# Antibody changes against an MmcQ/YjbR family protein

An arginine stood on a helix of the target, with a tyrosine next to it and a short polar loop just before it. The target was an MmcQ/YjbR family DNA-binding protein from Micromonosporaceae, and the binder was an antibody Fv.

Target sequence: MVSPETVSSIALSLPGAHQSAHFDVTDFRVSNKIFCTLPKPGVMGMRIDVAEQAALISEDPATFSAPDNRYGQSGWTFVELATVDPAQLRELITDAWRRLASKKLQAELDEAAAS

Starting design: VH: EVQLVESGGGLVQPGGSLRLSCAASGFSMTNYIMNWVRQAPGKGLEWVGEIFGEVNDYTTHYAESVKGRFTISRDDSKNSLYLQMNSLKTEDTAVYYCARDGITIGGVYYRELATIPWGQGTTVTVSS VL: DIVMTQTPLSLSVTPGQPASISCKSSQSLLESDGNSYLNWVLQKPGQSPQRLIYEGSNRVSGVPDRFSGSGSGTDFTLKISRVEAEDVGVYYCMQDKGPLTFGQGTKLEIK

Predicted structure:
């Protein structure tokens, strides 16, 4: 249901965010650190706190998955764009950005939201 | 073409510290998981720790036997991996190898290997 | 930790004869795409380890086709169809599903 263009729009709306790529995989970065990726059609990738990752997968295994290896164990999570709730997706992308963004950039987002 | 060269080994007393380096050439370390592996005299291979690449925010993990005493770091701009060893014990006596692991791209593990390179090793001797 | 168990620990083989090494893991090494996180590594006398087999059965480029890996999940086998003098050394199975762990090693000797 969510398009990759919608992911890009959400990611690039965040302060200091820019689009880049590695090995032909589209990624989105803040301060040159990757907060989410588009690794293959219909899928978004991001690192999520391990406890939250487990909860998401348990609650909605059709939408959320992780590789069965140490990369998934470190929090890397795949999101199925056909089934994810758009409001939840926006929250997840924003949270991933917030974990990497400087306090100045976070304040810019917080101030815009209060207006 | 692909090489890993360890250095910094030597003789140190128990309780001492030592810093090992691993210089990579022929490839960019940036998104590879890198490992330290050691081999005590006459023994098999033992994993020491790993450090993830940029995509995983350089997260580290350690064997229980070294946790709290050893710290792995990397400098991808210098294509170099490091092992800071503190509070050394005689049990830490070994040849230390750095080893390239797989690459992660957007959380997807890719195996691009014709060969996994291992360095030649650097020897650490901890004795009184 | 994923425990890797090799048998035998030592193997003495007449040149030209086959050799077989078994490796068992305490947990499944199977990936959802059907590949296994299992590698075979050879350490020749006086040398650093080098990988022969990855993903359970794929030969690294340049490895002779007399080496073959098989198995899935928790049980794996390395076979050498015709052992040569250059094959001497210690063979390790190694998993890369979690933090790396190794089997105890199998020393291959020519008799």
């Amino acid at each position: 249901m969510v398009s990759p263009e919608t992911v890009s729009s959400i990611a690039l709306s965040l302060p200091g965010a820019h689009q880049s790529a590695h090995f032909d995989v589209t990624d989105f970065r803040v301060s040159n650190k990757i907060f989410c990726t588009l690794p293959k059609p219909g899928v978004m990738g991001m690192r999520i706190d391990v406890a939250e990752q487990a909860a998401l997968i348990s609650e909605d295994p059709a939408t959320f998955s992780a590789p069965d290896n140490r990369y998934g164990q470190s929090g890397w999570t795949f999101v199925e764009l056909a089934t994810v709730d758009p409001a939840q997706l926006r929250e997840l992308i924003t949270d991933a950005w917030r974990r990497l963004a400087s306090k100045k950039l976070q304040a810019e987002l917080d101030e815009a939201a209060a207006s | 073409e692909v090489q890993l060269v360890e250095s910094g080994g030597g003789l140190v007393q128990p309780g001492g510290s030592l810093r090992l380096s691993c210089a990579a050439s022929g490839f960019s370390m940036t998104n590879y998981i890198m490992n330290w592996v050691r081999q005590a005299p006459g023994k098999g291979l033992e994993w020491v720790g790993e450090i993830f690449g940029e995509v995983n925010d350089y997260t580290t993990h350690y064997a229980e036997s070294v946790k709290g005493r050893f710290t792995i770091s990397r400098d991808d701009s210098k294509n170099s991996l490091y092992l800071q060893m503190n509070s050394l014990k005689t049990e830490d006596t070994a040849v230390y190898y750095c080893a390239r692991d797989g690459i992660t791209i957007g959380g997807v593990y890719y195996r691009e290997l014709a060969t996994i390179p291992w360095g030649q090793g650097t020897t650490v001797t901890v004795s009184s | 930790d994923i425990v890797m168990t090799q048998t035998p620990l030592s193997l003495s083989v007449t040149p030209g004869q086959p050799a077989s090494i078994s490796c068992k893991s305490s947990q499944s090494l199977l990936e959802s795409d059907g590949n296994s996180y299992l590698n075979w590594v050879l350490q020749k006398p006086g040398q650093s380890p080098q990988r022969l087999i990855y993903e359970g059965s794929n030969r690294v480029s340049g490895v002779p086709d007399r080496f073959s890996g098989s198995g899935s999940g928790t049980d794996f086998t390395l076979k050498i169809s015709r052992v040569e003098a250059e094959d001497v050394g210690v063979y390790y199975c190694m998993q890369d599903k979690g933090p790396l762990t190794f089997g105890q090693g199998t020393k291959l000797e020519i008799k």

Every structure and binding outcome here came from computation, and none from measurement. A script chose the changes and applied them to the best design so far, called the incumbent. Residues were numbered sequentially along each chain, without an antibody numbering scheme.

## Trial 1: heavy-chain N56R

Heavy-chain Asn56 in CDR-H2 became arginine. Its contacts were unknown because the starting design could not be placed reliably on the target. The change was predicted to weaken binding, though the variant's placement was also uncertain and offered no explanation. The starting design remained the incumbent.

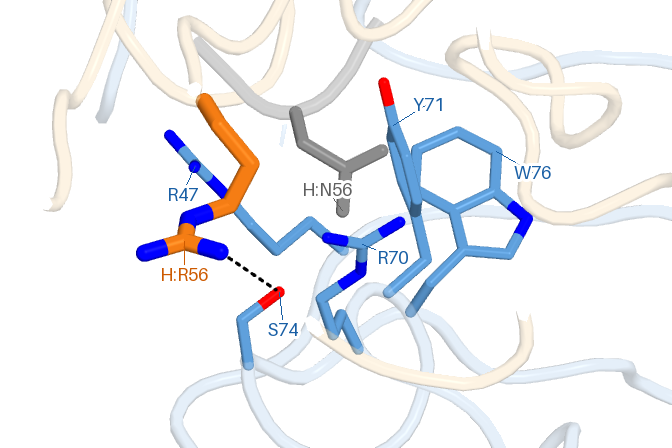
Heavy-chain N56R, with the old side chain gray, the new one orange, and target Arg47, Arg70, Tyr71, Ser74 and Trp76 blue. Dashes in these pictures mark polar contacts in a single prediction; the description keeps to bonds found in a majority of the models.

## Trial 2: heavy-chain Y109S

Serine replaced heavy-chain Tyr109 in CDR-H3, whose contacts were likewise unknown. This was predicted to boost binding greatly, and the variant became the incumbent. The antibody now had a credible placement, yet the serine made no consistent contact with the target. Removing the bulky ring may have let the loop adopt a shape that fitted the site.

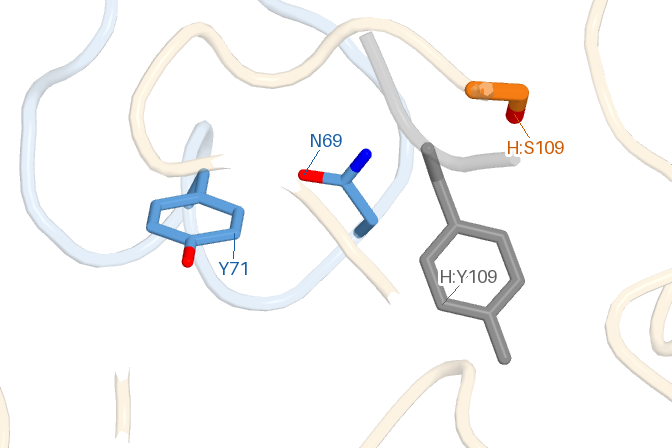
Heavy-chain Y109S with target Asn69 and Tyr71.

## Trial 3: heavy-chain V55D and light-chain L100D

Heavy-chain Val55 in CDR-H2 lay against target Arg47, Trp76 and Leu100, while light-chain Leu100 in CDR-L3 grazed target Arg70. Both became aspartate. The variant was predicted to bind more weakly and was dropped.

Light-chain Asp100 formed a salt bridge with target Arg70, which light-chain Pro99 now also touched. However, heavy-chain Asp55 only brushed target Ile34, Tyr71 and Trp76, and heavy-chain Ser28 lost its hydrogen bond to target Asn32. Putting a charge on a largely nonpolar patch may have cost more than the bridge returned, but neither change was tried alone.

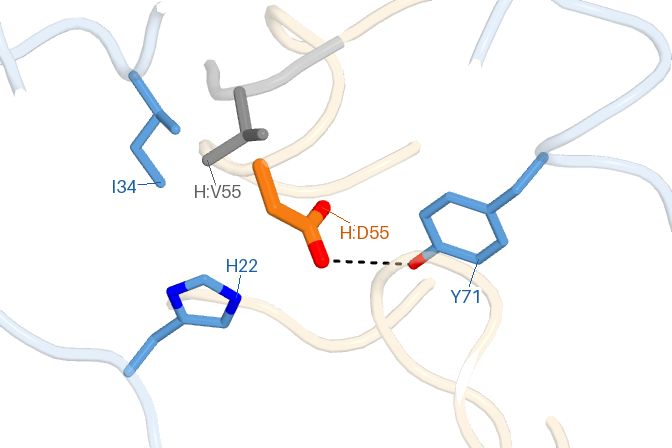
Heavy-chain V55D with target His22, Ile34 and Tyr71, the old binder overlaid on the new pose.

## Trial 4: light-chain G98P

Light-chain Gly98 in CDR-L3, whose backbone hydrogen-bonded to target Arg70, became proline. The change was predicted to diminish binding, so the incumbent stayed. Proline rested against that arginine without the hydrogen bond. Light-chain Tyr37 also lost its hold on target Asn69, and light-chain Lys97 its packing against target Asp68. Proline's restricted backbone probably distorted a turn that flexible glycine had allowed.

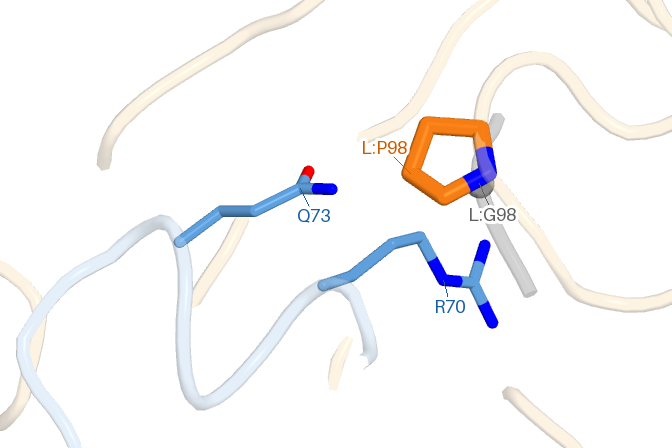
Light-chain G98P with target Arg70 and Gln73.

## Trial 5: heavy-chain I105L

Heavy-chain Ile105 in CDR-H3 sat against target Ile34 and Tyr71, with a backbone hydrogen bond to the latter. Its isomer leucine was predicted to weaken binding sharply and was not kept.

Leucine met target His22, Tyr71 and Trp76 instead. Heavy-chain Val55 gained contact with target Ile34, and heavy-chain Asn56 with target Arg47 and Trp76, but CDR-H1 lost hydrogen bonds to target Asn32 and packing against target Lys33. Moving the side chain's branch point apparently shifted the fit of the neighboring loops.

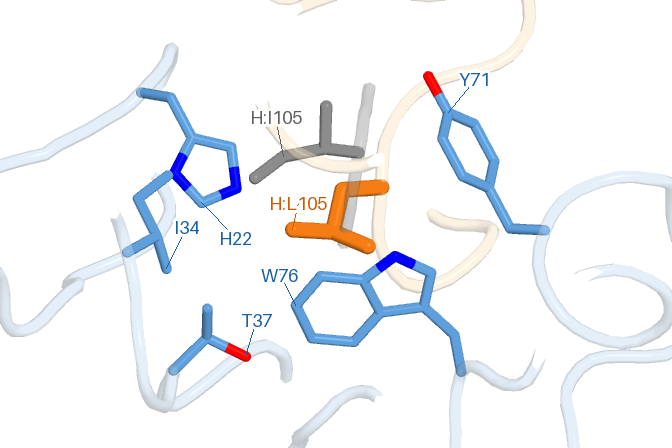
Heavy-chain I105L with target His22, Ile34, Tyr71 and Trp76.

## Trial 6: heavy-chain F52S

Serine replaced heavy-chain Phe52 in CDR-H2, which leaned on target Arg70 and Ser74. The variant was predicted to bind far more weakly, leaving the incumbent in place. Serine found no lasting partner, and heavy-chain Tyr32 came away from target Phe23. The small polar side chain probably could not fill the space beside the helix.

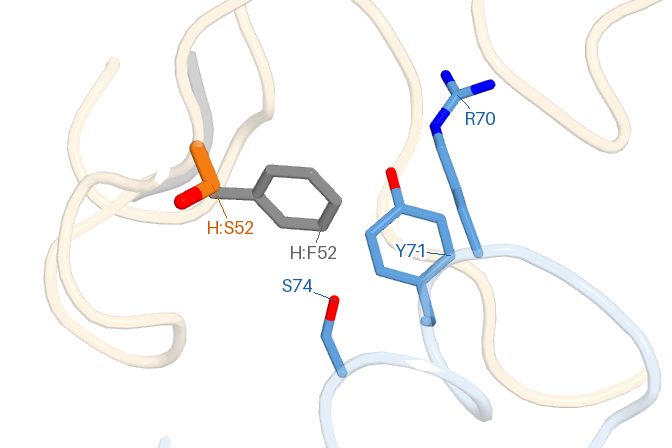
Heavy-chain F52S with target Arg70, Tyr71 and Ser74.

## Trial 7: heavy-chain D101E and E112P

In CDR-H3, heavy-chain Asp101 had a salt bridge to target Arg70, and heavy-chain Glu112 skimmed target Phe23. They became glutamate and proline, respectively. Together the changes were predicted to diminish binding severely, and both were discarded. The antibody could no longer be placed reliably. A longer acid might have misaligned the bridge, or proline might have bent the loop, but the trial could not separate these effects.

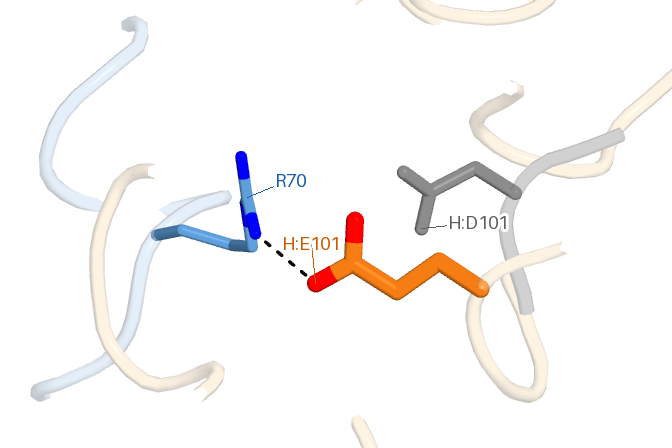
Heavy-chain D101E with target Arg70.

## Trial 8: heavy-chain I116G

Heavy-chain Ile116, near the end of CDR-H3 and without persistent target contact, became glycine. The change was predicted to strengthen binding and was carried forward. Glycine did not engage the target either, so contacts did not explain the gain. Extra freedom at the loop's base was one possibility.

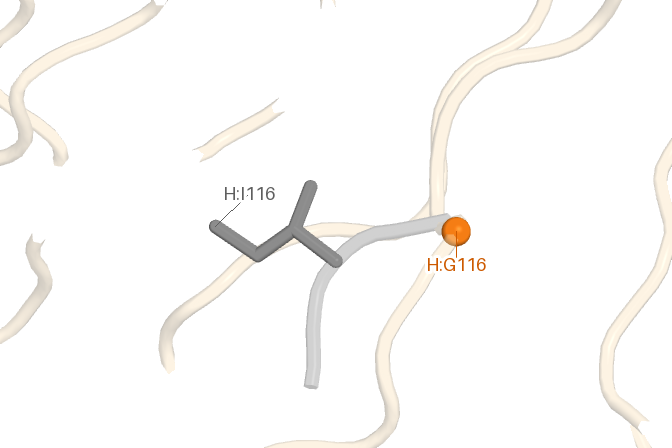
Heavy-chain I116G, the old binder overlaid on the new pose, with no target residue near enough to draw.

## Trial 9: heavy-chain R111D

Aspartate reversed the charge of heavy-chain Arg111, a CDR-H3 residue with no regular partner on the target. The variant was predicted to bind much more weakly and was set aside. Aspartate also lacked a partner, and the hydrogen bond from heavy-chain Ser28 to target Asn32 disappeared. Local contacts gave no explanation, though altered loop shape or longer-range repulsion may have contributed.

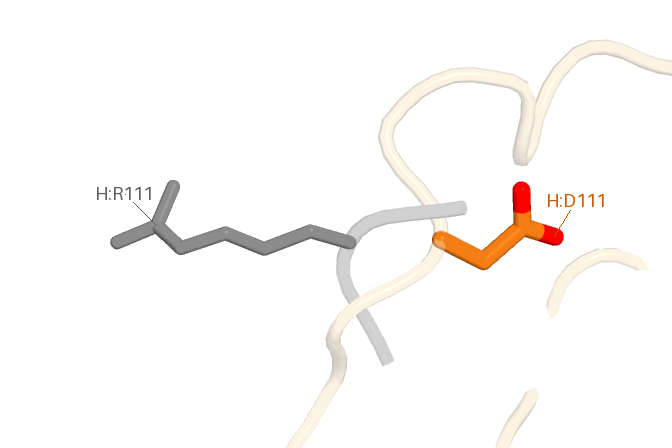
Heavy-chain R111D, with no target residue within drawing range.

## Trial 10: heavy-chain G102S and R111D

The same charge reversal was paired with serine in place of heavy-chain Gly102, also in CDR-H3. Neither original residue consistently touched the target. The pair was predicted to weaken binding greatly, and the incumbent stood.

Neither new residue settled against the target. Elsewhere, heavy-chain Asn31 met target Phe23, heavy-chain Val55 met target His22, and heavy-chain Glu54 formed a salt bridge with target Arg29. CDR-H1 lost contacts with target Asn32 and Lys33. Since heavy-chain R111D had been very costly alone, it could have accounted for this result, and the serine did not rescue it.

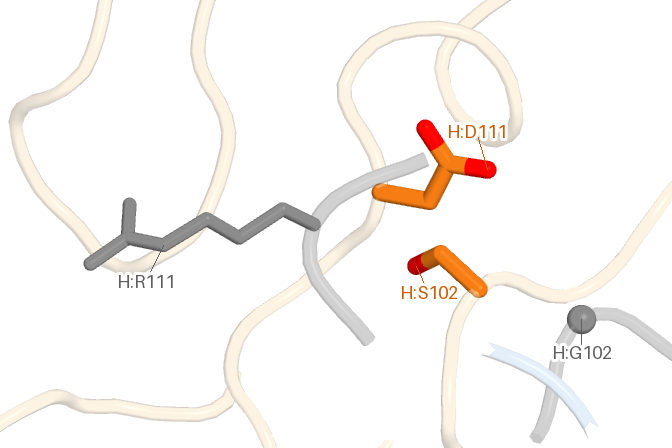
Heavy-chain G102S and R111D, with no target residue close enough to show.

## Trial 11: heavy-chain I103E

Heavy-chain Ile103 in CDR-H3, which rested on target Tyr71, became glutamate. This was predicted to diminish binding and was not adopted. Glutamate still lay against the tyrosine and added a backbone hydrogen bond to it, so contacts alone did not explain the loss. Stripping water from an unpaired charge beside the ring was a plausible cost.

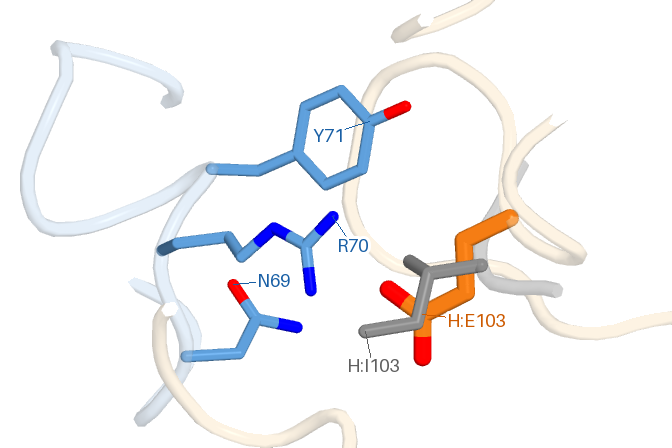
Heavy-chain I103E with target Asn69, Arg70 and Tyr71.

## Trial 12: light-chain Y37A

Alanine replaced light-chain Tyr37 in CDR-L1, a hydrogen-bond partner of target Asn69. Predicted binding was about the same, and the incumbent kept its tyrosine. Alanine had no stable target contact, and heavy-chain Phe52 lost its packing against target Arg70 and Tyr71. Light-chain Glu31 picked up a hydrogen bond to target Asn69, which may have compensated.

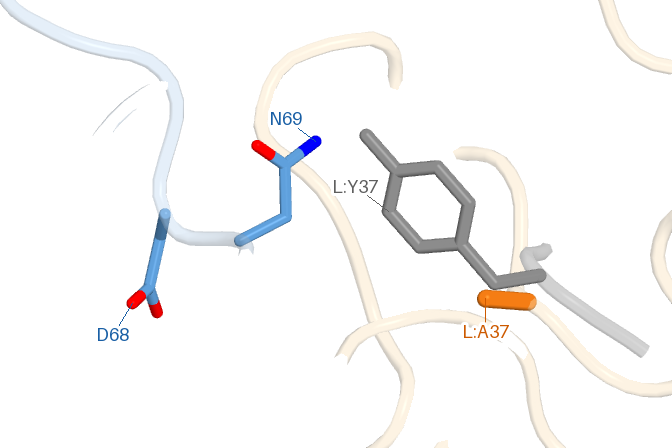
Light-chain Y37A with target Asp68 and Asn69.

## Trial 13: heavy-chain T30Q

Heavy-chain Thr30 in CDR-H1 nestled against target Lys33. With glutamine there, the antibody was predicted to bind far more weakly, so threonine stayed. Glutamine hydrogen-bonded to the backbone of target Asn32, but heavy-chain Ser28 lost its bond to that residue and heavy-chain Asn31 its bond to the backbone of target Ile34. The longer side chain seemed to disrupt a closely fitted polar network.

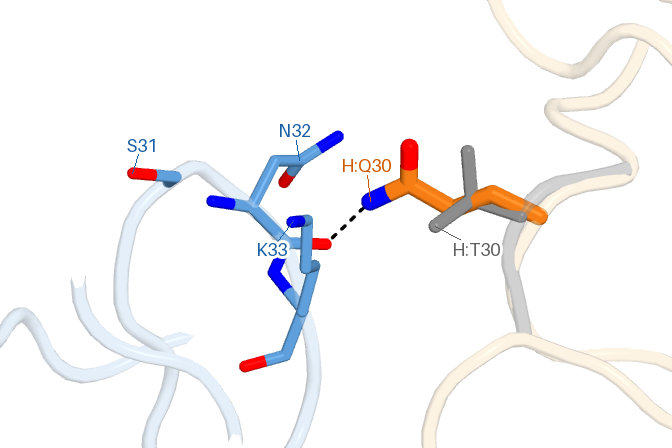
Heavy-chain T30Q with target Ser31, Asn32 and Lys33.

## Trial 14: heavy-chain N56H and Y110I

Heavy-chain Asn56 touched target Ser74 and hydrogen-bonded to its backbone, while heavy-chain Tyr110 in CDR-H3 covered target Phe23 and Val25. They became histidine and isoleucine, respectively. The variant was predicted to bind more tightly and became the incumbent.

Histidine lay against target Arg47, Tyr71 and Ser74, and isoleucine kept the contact with target Phe23. Heavy-chain Ile103 gained a backbone hydrogen bond to target Tyr71, and heavy-chain Arg111 a salt bridge to target Asp24. Broader packing by the compact histidine ring or a resettled CDR-H3 could have helped, but neither change could be credited alone.

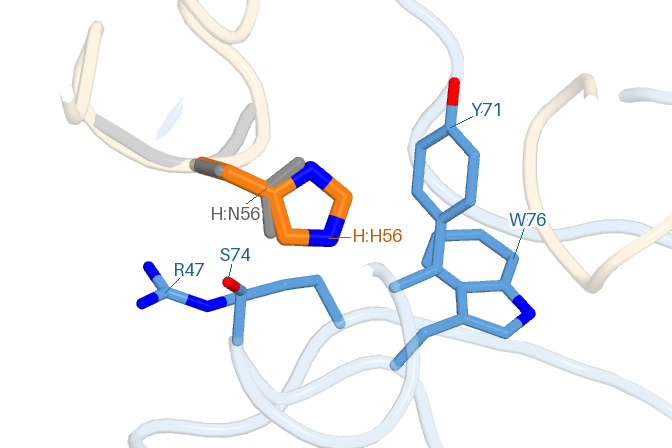
Heavy-chain N56H with target Arg47, Tyr71, Ser74 and Trp76.

## Trial 15: light-chain K97Q

Light-chain Lys97 in CDR-L3 lay along target Asp68, formed a salt bridge with it, and shared a backbone-to-backbone hydrogen bond with target Arg70. Glutamine left predicted binding essentially unchanged and was not carried forward. It kept the backbone bond, touched target Asp68 and Asn69, and hydrogen-bonded to the aspartate's side chain and backbone. These neutral interactions apparently stood in for the salt bridge.

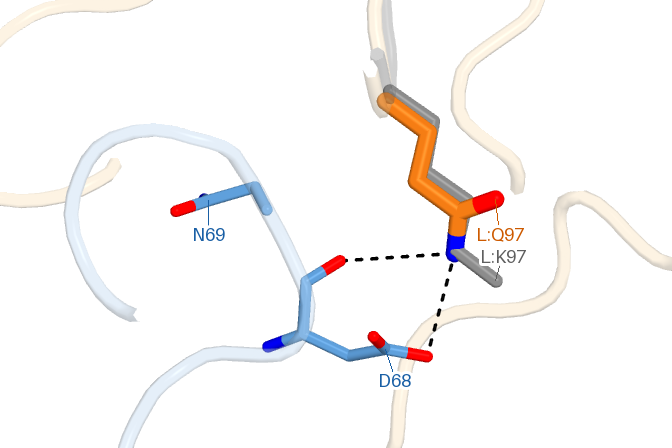
Light-chain K97Q with target Asp68 and Asn69.

## Trial 16: heavy-chain F52Y

Heavy-chain Phe52, now against target Arg70, Tyr71 and Ser74, became tyrosine. Predicted binding held roughly level, and the incumbent was retained. The ring no longer packed against target Arg70, but stayed on target Tyr71 and Ser74 and hydrogen-bonded to the serine. Heavy-chain Asp57 gained a salt bridge to target Arg99, while heavy-chain Arg111 lost its bridge to target Asp24. Taken with heavy-chain F52S, this suggested that aromatic bulk mattered more here than a hydroxyl.

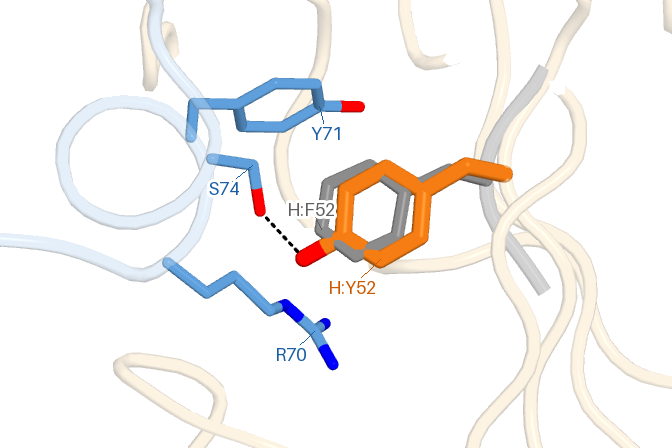
Heavy-chain F52Y with target Arg70, Tyr71 and Ser74.

## Heavy-chain N56H, Y109S, Y110I and I116G together

The best design was the incumbent from trial 14, which carried these changes and the original light chain. It was predicted to bind far more tightly than the start, with a confidently modelled interface.

Final design: VH: EVQLVESGGGLVQPGGSLRLSCAASGFSMTNYIMNWVRQAPGKGLEWVGEIFGEVHDYTTHYAESVKGRFTISRDDSKNSLYLQMNSLKTEDTAVYYCARDGITIGGVSIRELATGPWGQGTTVTVSS VL: DIVMTQTPLSLSVTPGQPASISCKSSQSLLESDGNSYLNWVLQKPGQSPQRLIYEGSNRVSGVPDRFSGSGSGTDFTLKISRVEAEDVGVYYCMQDKGPLTFGQGTKLEIK

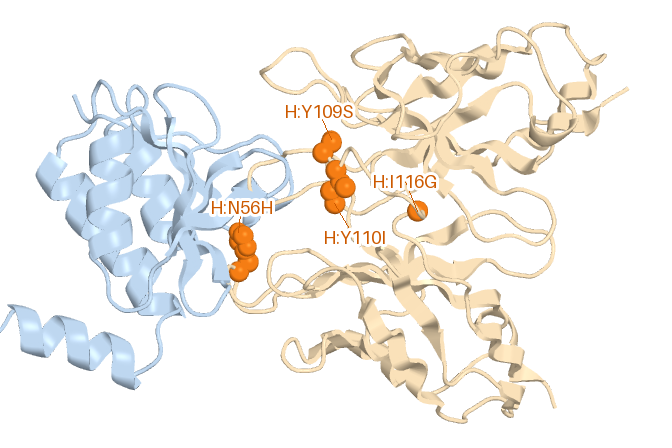
The whole final complex, with the target pale blue, the binder pale orange, and side chains differing from the start as orange spheres.

## What the target wanted from a binder

The predictions favored a binder that enclosed target Arg70 and Tyr71. The arginine took salt bridges from heavy-chain Glu50 and Asp101, along with backbone hydrogen bonds from light-chain Asp96, Lys97 and Gly98. The tyrosine was surrounded by nonpolar heavy-chain Ile33, Phe52, Ile103 and Ile105. On the heavy chain, an aromatic ring was preferred at position 52, isoleucine over glutamate at 103, and isoleucine even over leucine at 105.

Around this center, the favored design held target Asn32, Lys33 and Ile34 with short, polar heavy-chain Ser28, Thr30 and Asn31. Every variant that lost the serine's hydrogen bond was predicted to bind more weakly. Heavy-chain Val55 and His56 packed against target Arg47, and heavy-chain Asp57 paired with its charge. Heavy-chain Tyr32, Thr104 and Ile110 covered target Phe23. Small residues were favored at heavy-chain 109 and 116 despite making no lasting contact, while light-chain 37 and 97 tolerated the changes tried.

The predictions argued against proline at light-chain 98, the longer glutamine at heavy-chain 30, and new acids at heavy-chain 103, 111 and, less certainly, 55. They favored preserving the fit of neighboring loops over gaining a new contact at their expense.